Nanobody variants against a Bacillaceae DUF5071 domain-containing protein

A surface that mixes charged and nonpolar side chains poses a chemical problem: covering the nonpolar groups is favorable, but taking water away from neighboring charges is costly. The target here, a DUF5071 domain-containing protein from Bacillaceae, presented such a site, mostly on helices, and the binder was a nanobody (VHH).

Target sequence: MPLLPSLLEWIQDMNWPISEEVAELLLTFPKEIVPLIKDVLATNDDVWKYWCLEILVKRLPKELRKEFKVDLIRLVERSTADEKLEELDEIAYEILQMT

Starting nanobody: EVQLVESGGGLVQPGGSLRLSCAASGISISNLALAWYRQAPGKGRELVAGIIVSGSTYYADSVKGRFTISRDNAKNTLYLQMNSLRPEDTAVYYCAAGYFPDTLEELENPDEFEYWGQGTLVTVSS

Co-folded model of the target and the binder:
């Protein structure tokens, strides 16, 4: 889907009502957004990382959440100061504790 | 830093008992799947017993009725009570913890566990 990367950018610009609708659409392509979310996690945009975790990764099926295990453990154990200010360690821990 | 430290291994005669402990630090065990694995010389690592977050327990067929896995969340410690020990139970015993295992199949896969102890040797010999 060529529109998926562009739609993911809407999560970055947090107009909450539109972002929720965009998130619901993205979640209809759960396997396809996994690599795109991993690309976001590799950026320095900690706000974007947070909303991708909170709105998308938390709503993925367990098998797809497992794809983020290494990324989530890094955030819990080795977040930068900026990542901690954006609470990325806290959201990552919450996701790891989901059943 | 997360650490798992096993203790309680040693030399015991066949038919004897041992209790292994695995003390965790740097993480709470209450929301983790926990397992005991063992590795005999020249063999692969195998699941002995597991306990998942819900409290359900699983045992290898070779140890059912003889071994009991338990945890004490207040002490942040996993236990393995080993009774009626046999020479074939001789192995290094490892404690393991992971975020995601919740079935026997997952508990049997070592790659599902993020944290491992250093091991404690159990020798069962006359």

All structures and outcomes below were predicted computationally, and none was tested by experiment. Residues are numbered sequentially along each chain, without an antibody numbering scheme.

At the start, the binder's CDR3 loop supplied most of the interface. Its Tyr99 lay against target Ile73 and Leu96, and its Phe100 against target Lys62, Lys66, Lys69 and Leu96. Binder Asp102, Glu106, Glu112 and Glu114 formed salt bridges among those lysines. Binder Tyr115 hydrogen-bonded to target Glu77, and Asn31, in CDR1, to target Gln97. Each step mutated the best binder so far, called the reference, and was compared with it.

1. Glu114→Gln, in CDR3, decreased predicted affinity. The glutamate had rested against target Lys69 and Ile73 and formed a salt bridge with the lysine. Glutamine has nearly the same shape but no charge, so the missing ion pair was a likely cause, although the variant could not be placed reliably on the target. The starting design remained the reference.

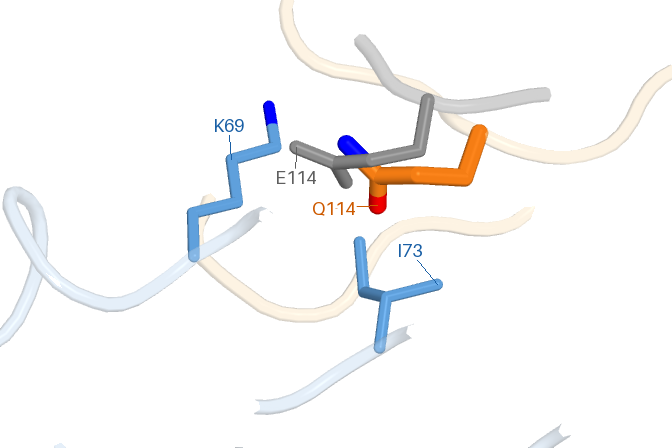
Binder Glu114→Gln beside target Lys69 and Ile73, with the old side chain gray, the new one orange and target residues blue. The close-ups each come from a single predicted structure, whose polar contacts are dashed; some don't hold up in repeat predictions, and the text doesn't count them.

2. Tyr99→Trp + Phe100→Met was predicted to stabilize the complex. Tryptophan kept the contacts with target Ile73 and Leu96 and extended to Val76 and Tyr93. Methionine retained the packing on the target lysines and a backbone hydrogen bond to Lys62, but left Leu96, and binder Asp102 lost its salt bridge to target Lys62. Wider nonpolar coverage by the indole may have outweighed these losses, though neither mutation was tested alone. Both were carried forward.

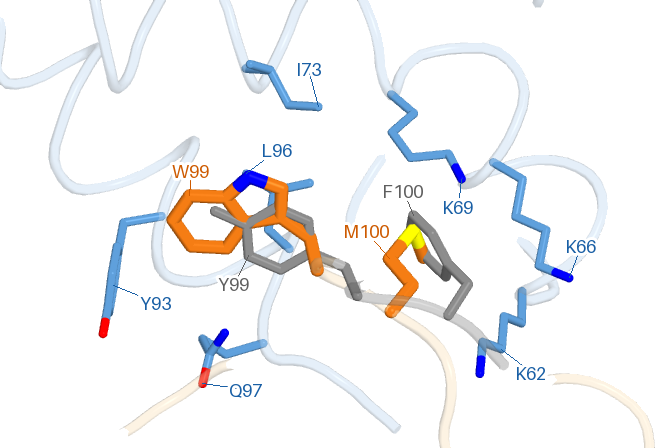
Binder Tyr99→Trp + Phe100→Met among target Lys62, Lys66, Lys69, Ile73, Tyr93 and Leu96.

3. Glu106→Leu, in CDR3, brought a large predicted loss. The carboxylate had paired with target Lys62 and Lys66, despite the like charge of target Glu63 nearby. No dependable binding geometry emerged for the variant. Leucine cannot compensate a lysine's charge, which suggested that the attraction had been worth more than the neighboring repulsion cost.

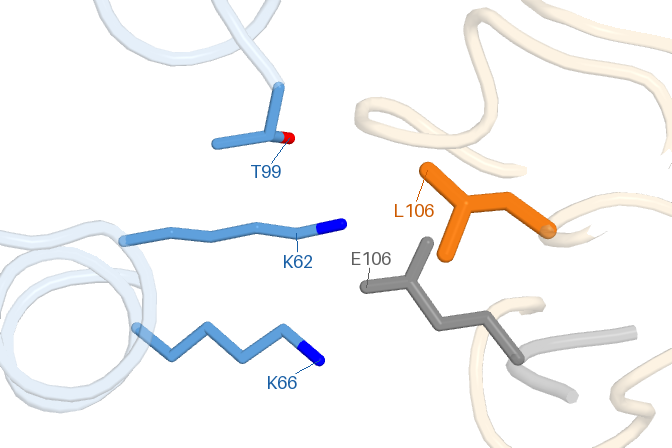
Binder Glu106→Leu with target Lys62, Lys66 and Thr99.

4. With Glu114→Asp, predicted affinity increased, and the variant became the reference. Aspartate, shorter by a methylene group, preserved the salt bridge to target Lys69 and the packing on Lys69 and Ile73. Binder Glu112 meanwhile exchanged a salt bridge with that lysine, acquired in step 2, for a backbone hydrogen bond. The shorter acid may have held the same partner while giving up less freedom of motion.

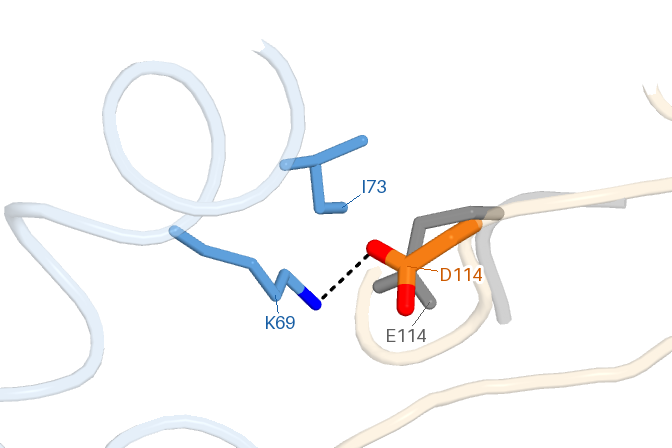
Binder Glu114→Asp next to target Lys69 and Ile73.

5. Asp102→Tyr + Glu112→Ser was predicted to destabilize the complex severely. In the reference, binder Asp102 only grazed target Lys62 and Thr99, whereas Glu112 made a salt bridge to target Lys66 and the backbone hydrogen bond to Lys69. The variant's own contacts were uncertain. Removing negative charge near the lysines was a plausible cause, but so was the bulk of tyrosine.

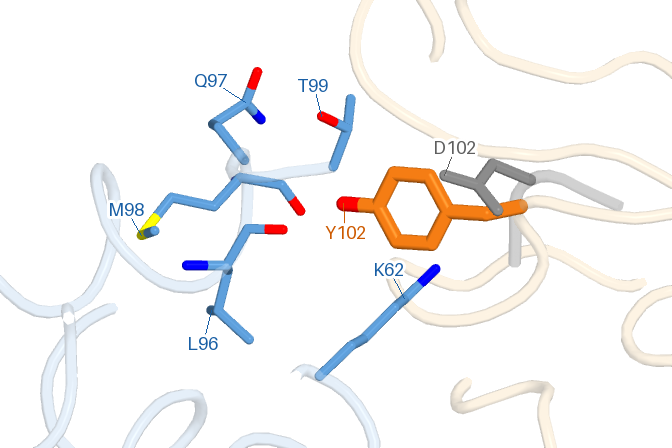
Binder Asp102→Tyr, overlaid on the reference pose, near target Lys62, Leu96, Gln97, Met98 and Thr99.

6. Met100→Gly sharply decreased predicted affinity. Methionine had lain against target Lys62, Arg65, Lys66 and Lys69, whose charged tips sit on hydrocarbon stems that suit a nonpolar neighbor. Glycine offers no side chain to cover those stems and also loosens the backbone. Either effect could explain why the variant found no convincing fit.

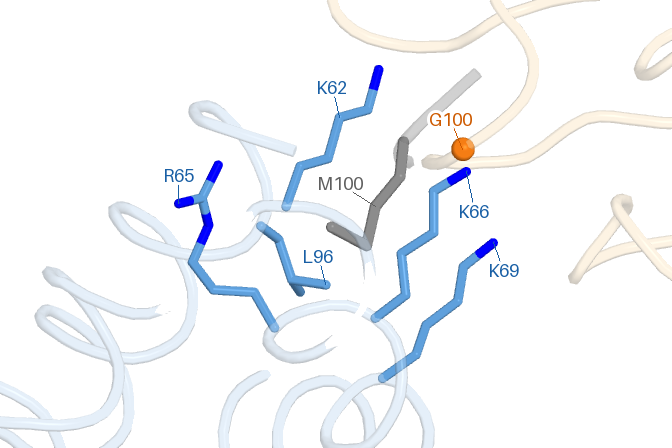
Binder Met100→Gly amid target Lys62, Arg65, Lys66, Lys69 and Leu96.

7. Asn31→His + Met100→Leu gave a large predicted loss. The asparagine had hydrogen-bonded to target Tyr93 and made a backbone hydrogen bond with Gln97, while the methionine had lain among the target's basic side chains. The new arrangement was too uncertain to interpret. Branched leucine may have fitted less well than flexible methionine, or the histidine ring may have disturbed the CDR1 contacts.

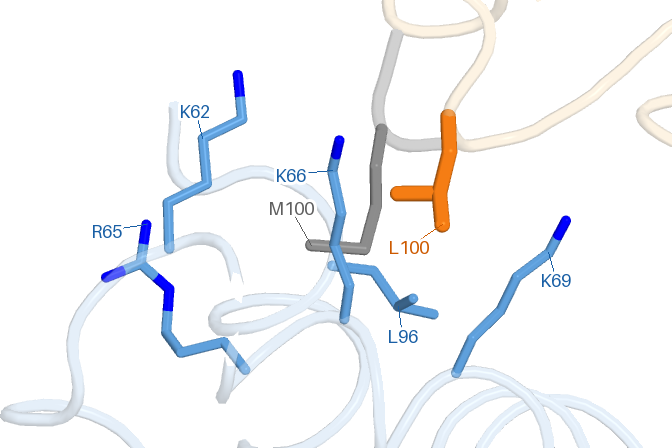
Binder Met100→Leu with target Lys62, Arg65, Lys66, Lys69 and Leu96.

8. After Asp114→Gly, predicted affinity decreased steeply. The mutation removed both the carboxylate that paired with target Lys69 and the atoms that packed against Ile73, and the binder no longer had a well-defined position. The result agreed with step 1 in pointing to a need for charge here, although added loop flexibility could also have contributed.

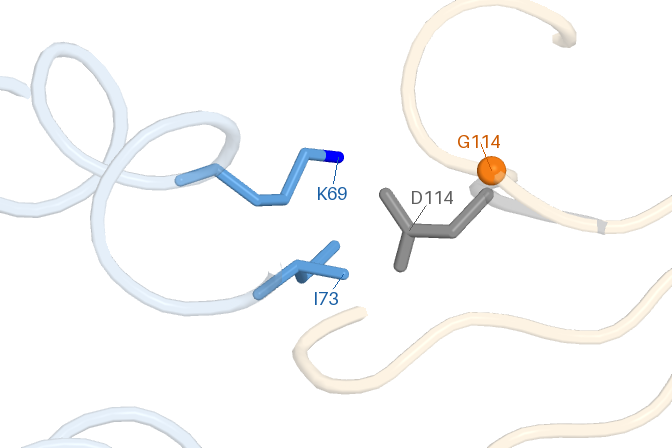
Binder Asp114→Gly, superimposed on the reference pose, beside target Lys69 and Ile73.

9. Asp102→Pro + Asp114→Leu was predicted to destabilize the complex greatly, and yielded no trustworthy structure. Leucine could in principle have packed against target Ile73, but could not replace the salt bridge to Lys69. Binder Asp102 had made little contact, yet proline restricts the backbone and might have reshaped CDR3, so neither mutation could be blamed alone.

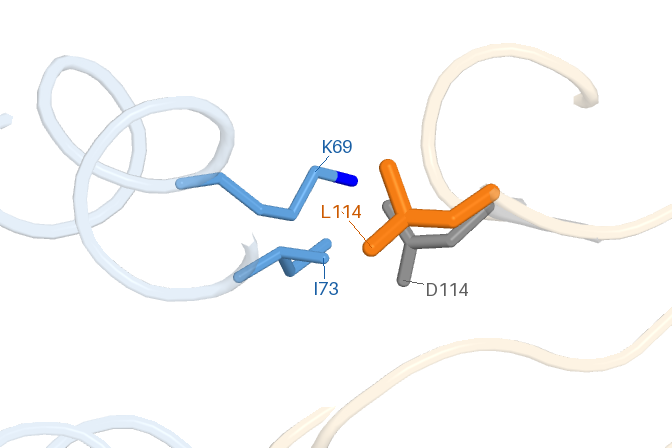
Binder Asp114→Leu, laid onto the reference pose, with target Lys69 and Ile73.

10. Trp99→Phe + Glu106→Gln produced a heavy predicted loss. The tryptophan had spanned target Ile73, Val76, Tyr93 and Leu96, and the glutamate had bridged target Lys62 and Lys66. The variant's contacts could not be established, but a smaller ring and a neutral amide presumably weakened the packing, the charge pairing or both. Chemically similar replacements were not necessarily safe.

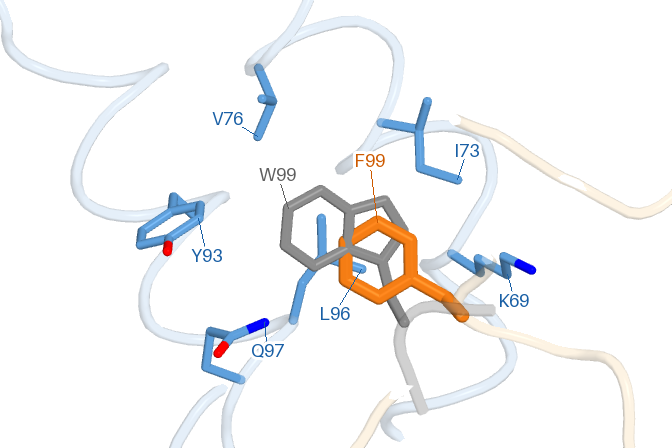
Binder Trp99→Phe against target Lys69, Ile73, Val76, Tyr93, Leu96 and Gln97.

11. Asn31→Thr + Asp114→Glu left predicted affinity essentially unchanged. Threonine packed against target Tyr93 instead of hydrogen-bonding to it, and the backbone hydrogen bond to Gln97 survived. Glutamate kept the contacts with target Lys69 and Ile73, and binder Glu112 regained its salt bridge to that lysine. Since this reversed step 4, threonine may have offset the cost of the longer acid. The reference kept Asn31 and Asp114.

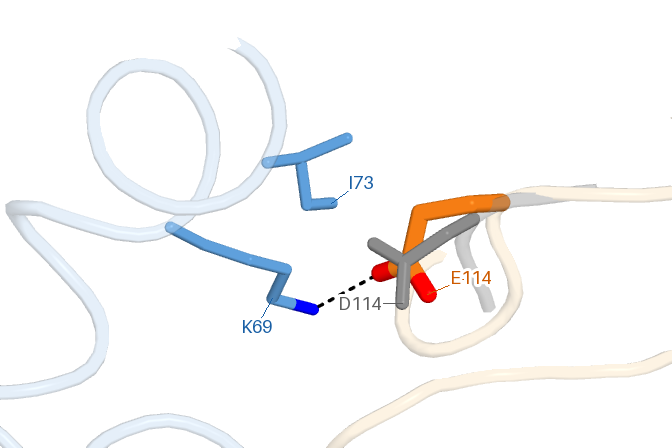
Binder Asp114→Glu alongside target Lys69 and Ile73.

12. Asn31→Thr + Trp99→Asn greatly decreased predicted affinity, leaving the binding mode unresolved. Threonine had been tolerated in step 11, albeit with a different partner mutation, so suspicion fell mainly on binder position 99. A small, polar asparagine would be a poor substitute for an indole over target Ile73, Val76, Tyr93 and Leu96.

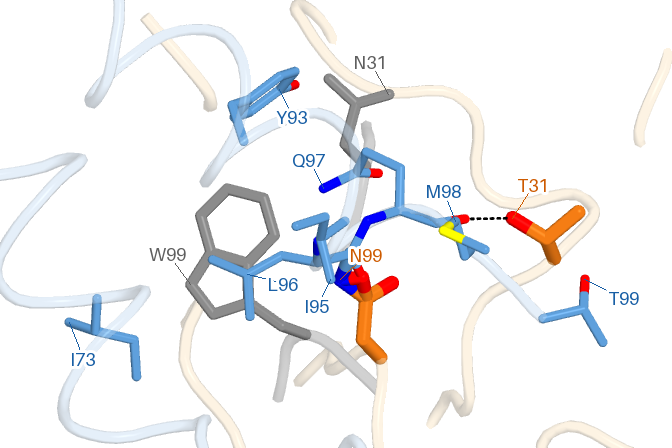
Binder Asn31→Thr + Trp99→Asn near target Ile73, Tyr93, Leu96 and Gln97.

13. For Asn31→Lys + Glu106→Gly, the predicted loss was large. The new lysine lay against target Tyr93 but lacked the hydrogen bonds to Tyr93 and Gln97, and glycine made no lasting contact in place of the salt bridges to target Lys62 and Lys66. Binder Met100 also parted from target Lys62, and binder Asp114 stopped packing against target Lys69. A new contact between binder Ile27 and target Glu77 apparently did not compensate for this widespread disruption.

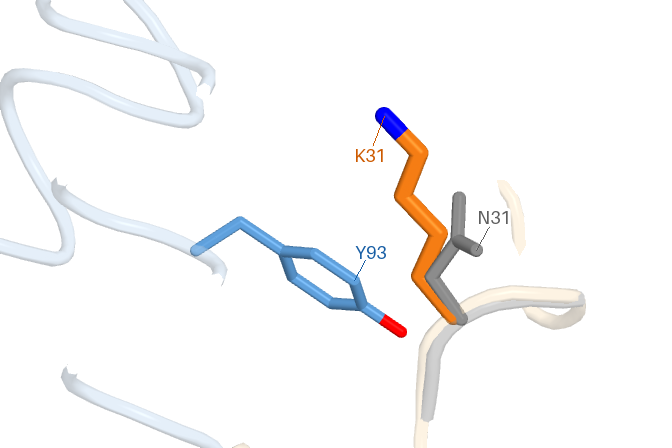
Binder Asn31→Lys beside target Tyr93, with the reference binder overlaid on the new pose.

14. Met100→Tyr was predicted to destabilize the complex strongly. No reliable arrangement replaced methionine's fit among target Lys62, Arg65, Lys66 and Lys69. An aromatic ring alone was an incomplete explanation, because phenylalanine had occupied this position at the start. The extra hydroxyl may have been hard to accommodate, or a ring may have fitted poorly next to binder Trp99.

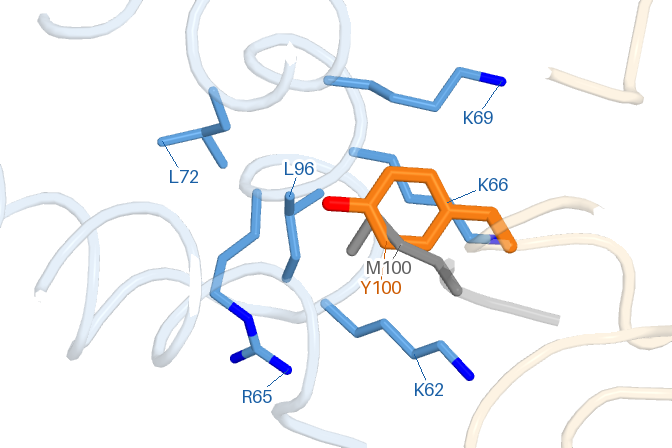
Binder Met100→Tyr among target Lys62, Arg65, Lys66, Lys69, Leu72 and Leu96.

15. Pro101→Ile, in CDR3, gave a predicted gain and entered the reference. Neither residue touched the target consistently, so direct contacts did not explain the result. Nearby, however, binder Trp99 acquired a backbone hydrogen bond to target Lys69. Releasing the constraint of the proline ring may have allowed the loop to settle more favorably.

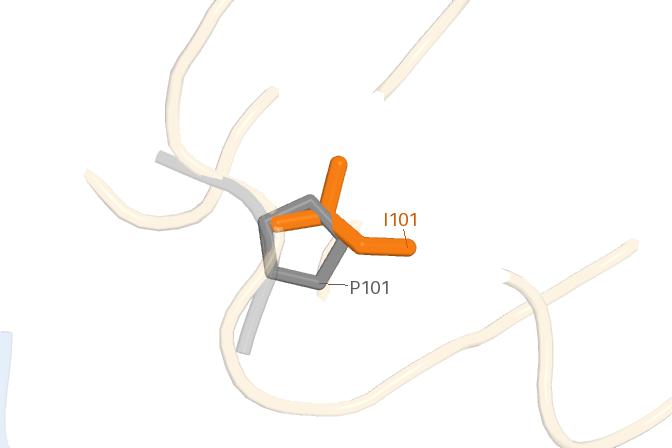
Binder Pro101→Ile, with no target residue close enough to be drawn.

16. Asp114→Asn decreased predicted affinity and was not retained. Asparagine still touched target Ile73 but lost the salt bridge and packing with Lys69. Binder Asn31 lost its hydrogen bond to target Tyr93, and binder Met100 its hold on target Lys62. Binder Asp102 and Glu112 gained salt bridges to target Lys66 and Lys69, respectively, but ion pairs elsewhere seemed unable to substitute for a charge at position 114.

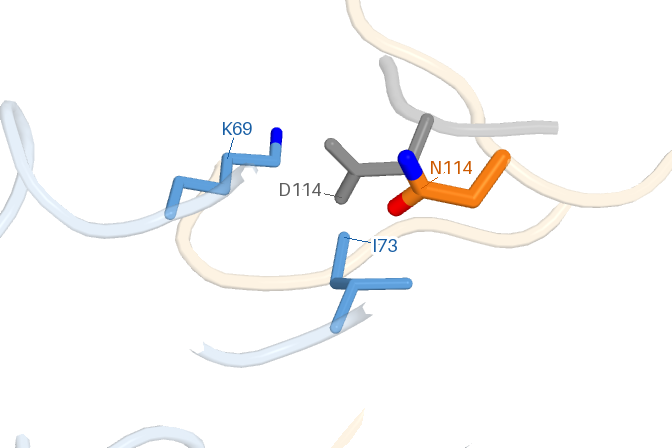
Binder Asp114→Asn with target Lys69 and Ile73.

The best design of the series was the variant from step 15, which carried Tyr99→Trp + Phe100→Met + Pro101→Ile + Glu114→Asp. It ranked far above the start in the predictions, and its interface was modelled with moderate confidence.

Final nanobody: EVQLVESGGGLVQPGGSLRLSCAASGISISNLALAWYRQAPGKGRELVAGIIVSGSTYYADSVKGRFTISRDNAKNTLYLQMNSLRPEDTAVYYCAAGWMIDTLEELENPDEFDYWGQGTLVTVSS

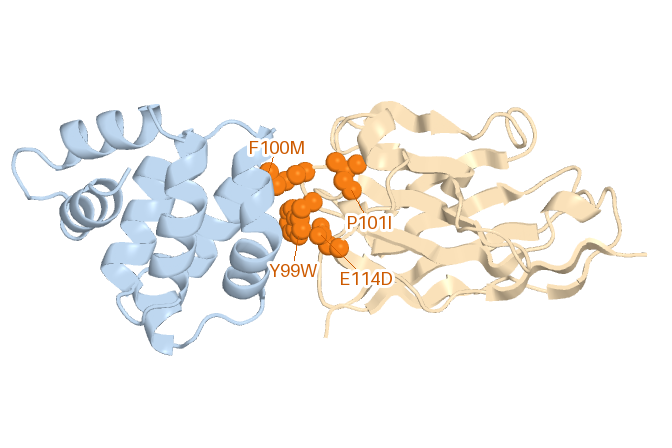
The whole final complex, with the target pale blue, the binder pale orange and the side chains that differ from the start as orange spheres.

The predictions favored a CDR3 that combined nonpolar packing with acidic side chains. Tryptophan at binder position 99 covered target Ile73, Tyr93 and Leu96, while a flexible methionine at 100 lay along target Lys62, Arg65, Lys66 and Lys69. Binder Glu106 paired with target Lys62 and Lys66, and an acid at 114, preferably aspartate, paired with target Lys69. Isoleucine was preferred to proline at binder position 101, probably for its effect on the loop. Binder Asn31, Asp102, Glu112 and Tyr115 added polar contacts, although their individual worth was never isolated.

The predictions disfavored neutralizing binder position 106 or 114, and at 114 even an amide of matching shape was costly. They also disfavored glycine or tyrosine at 100. Smaller residues at 99, leucine at 100, histidine or lysine at 31, and replacement of the acids at 102 and 112 appeared only in unfavorable double mutants, so the case for avoiding each of them was less certain.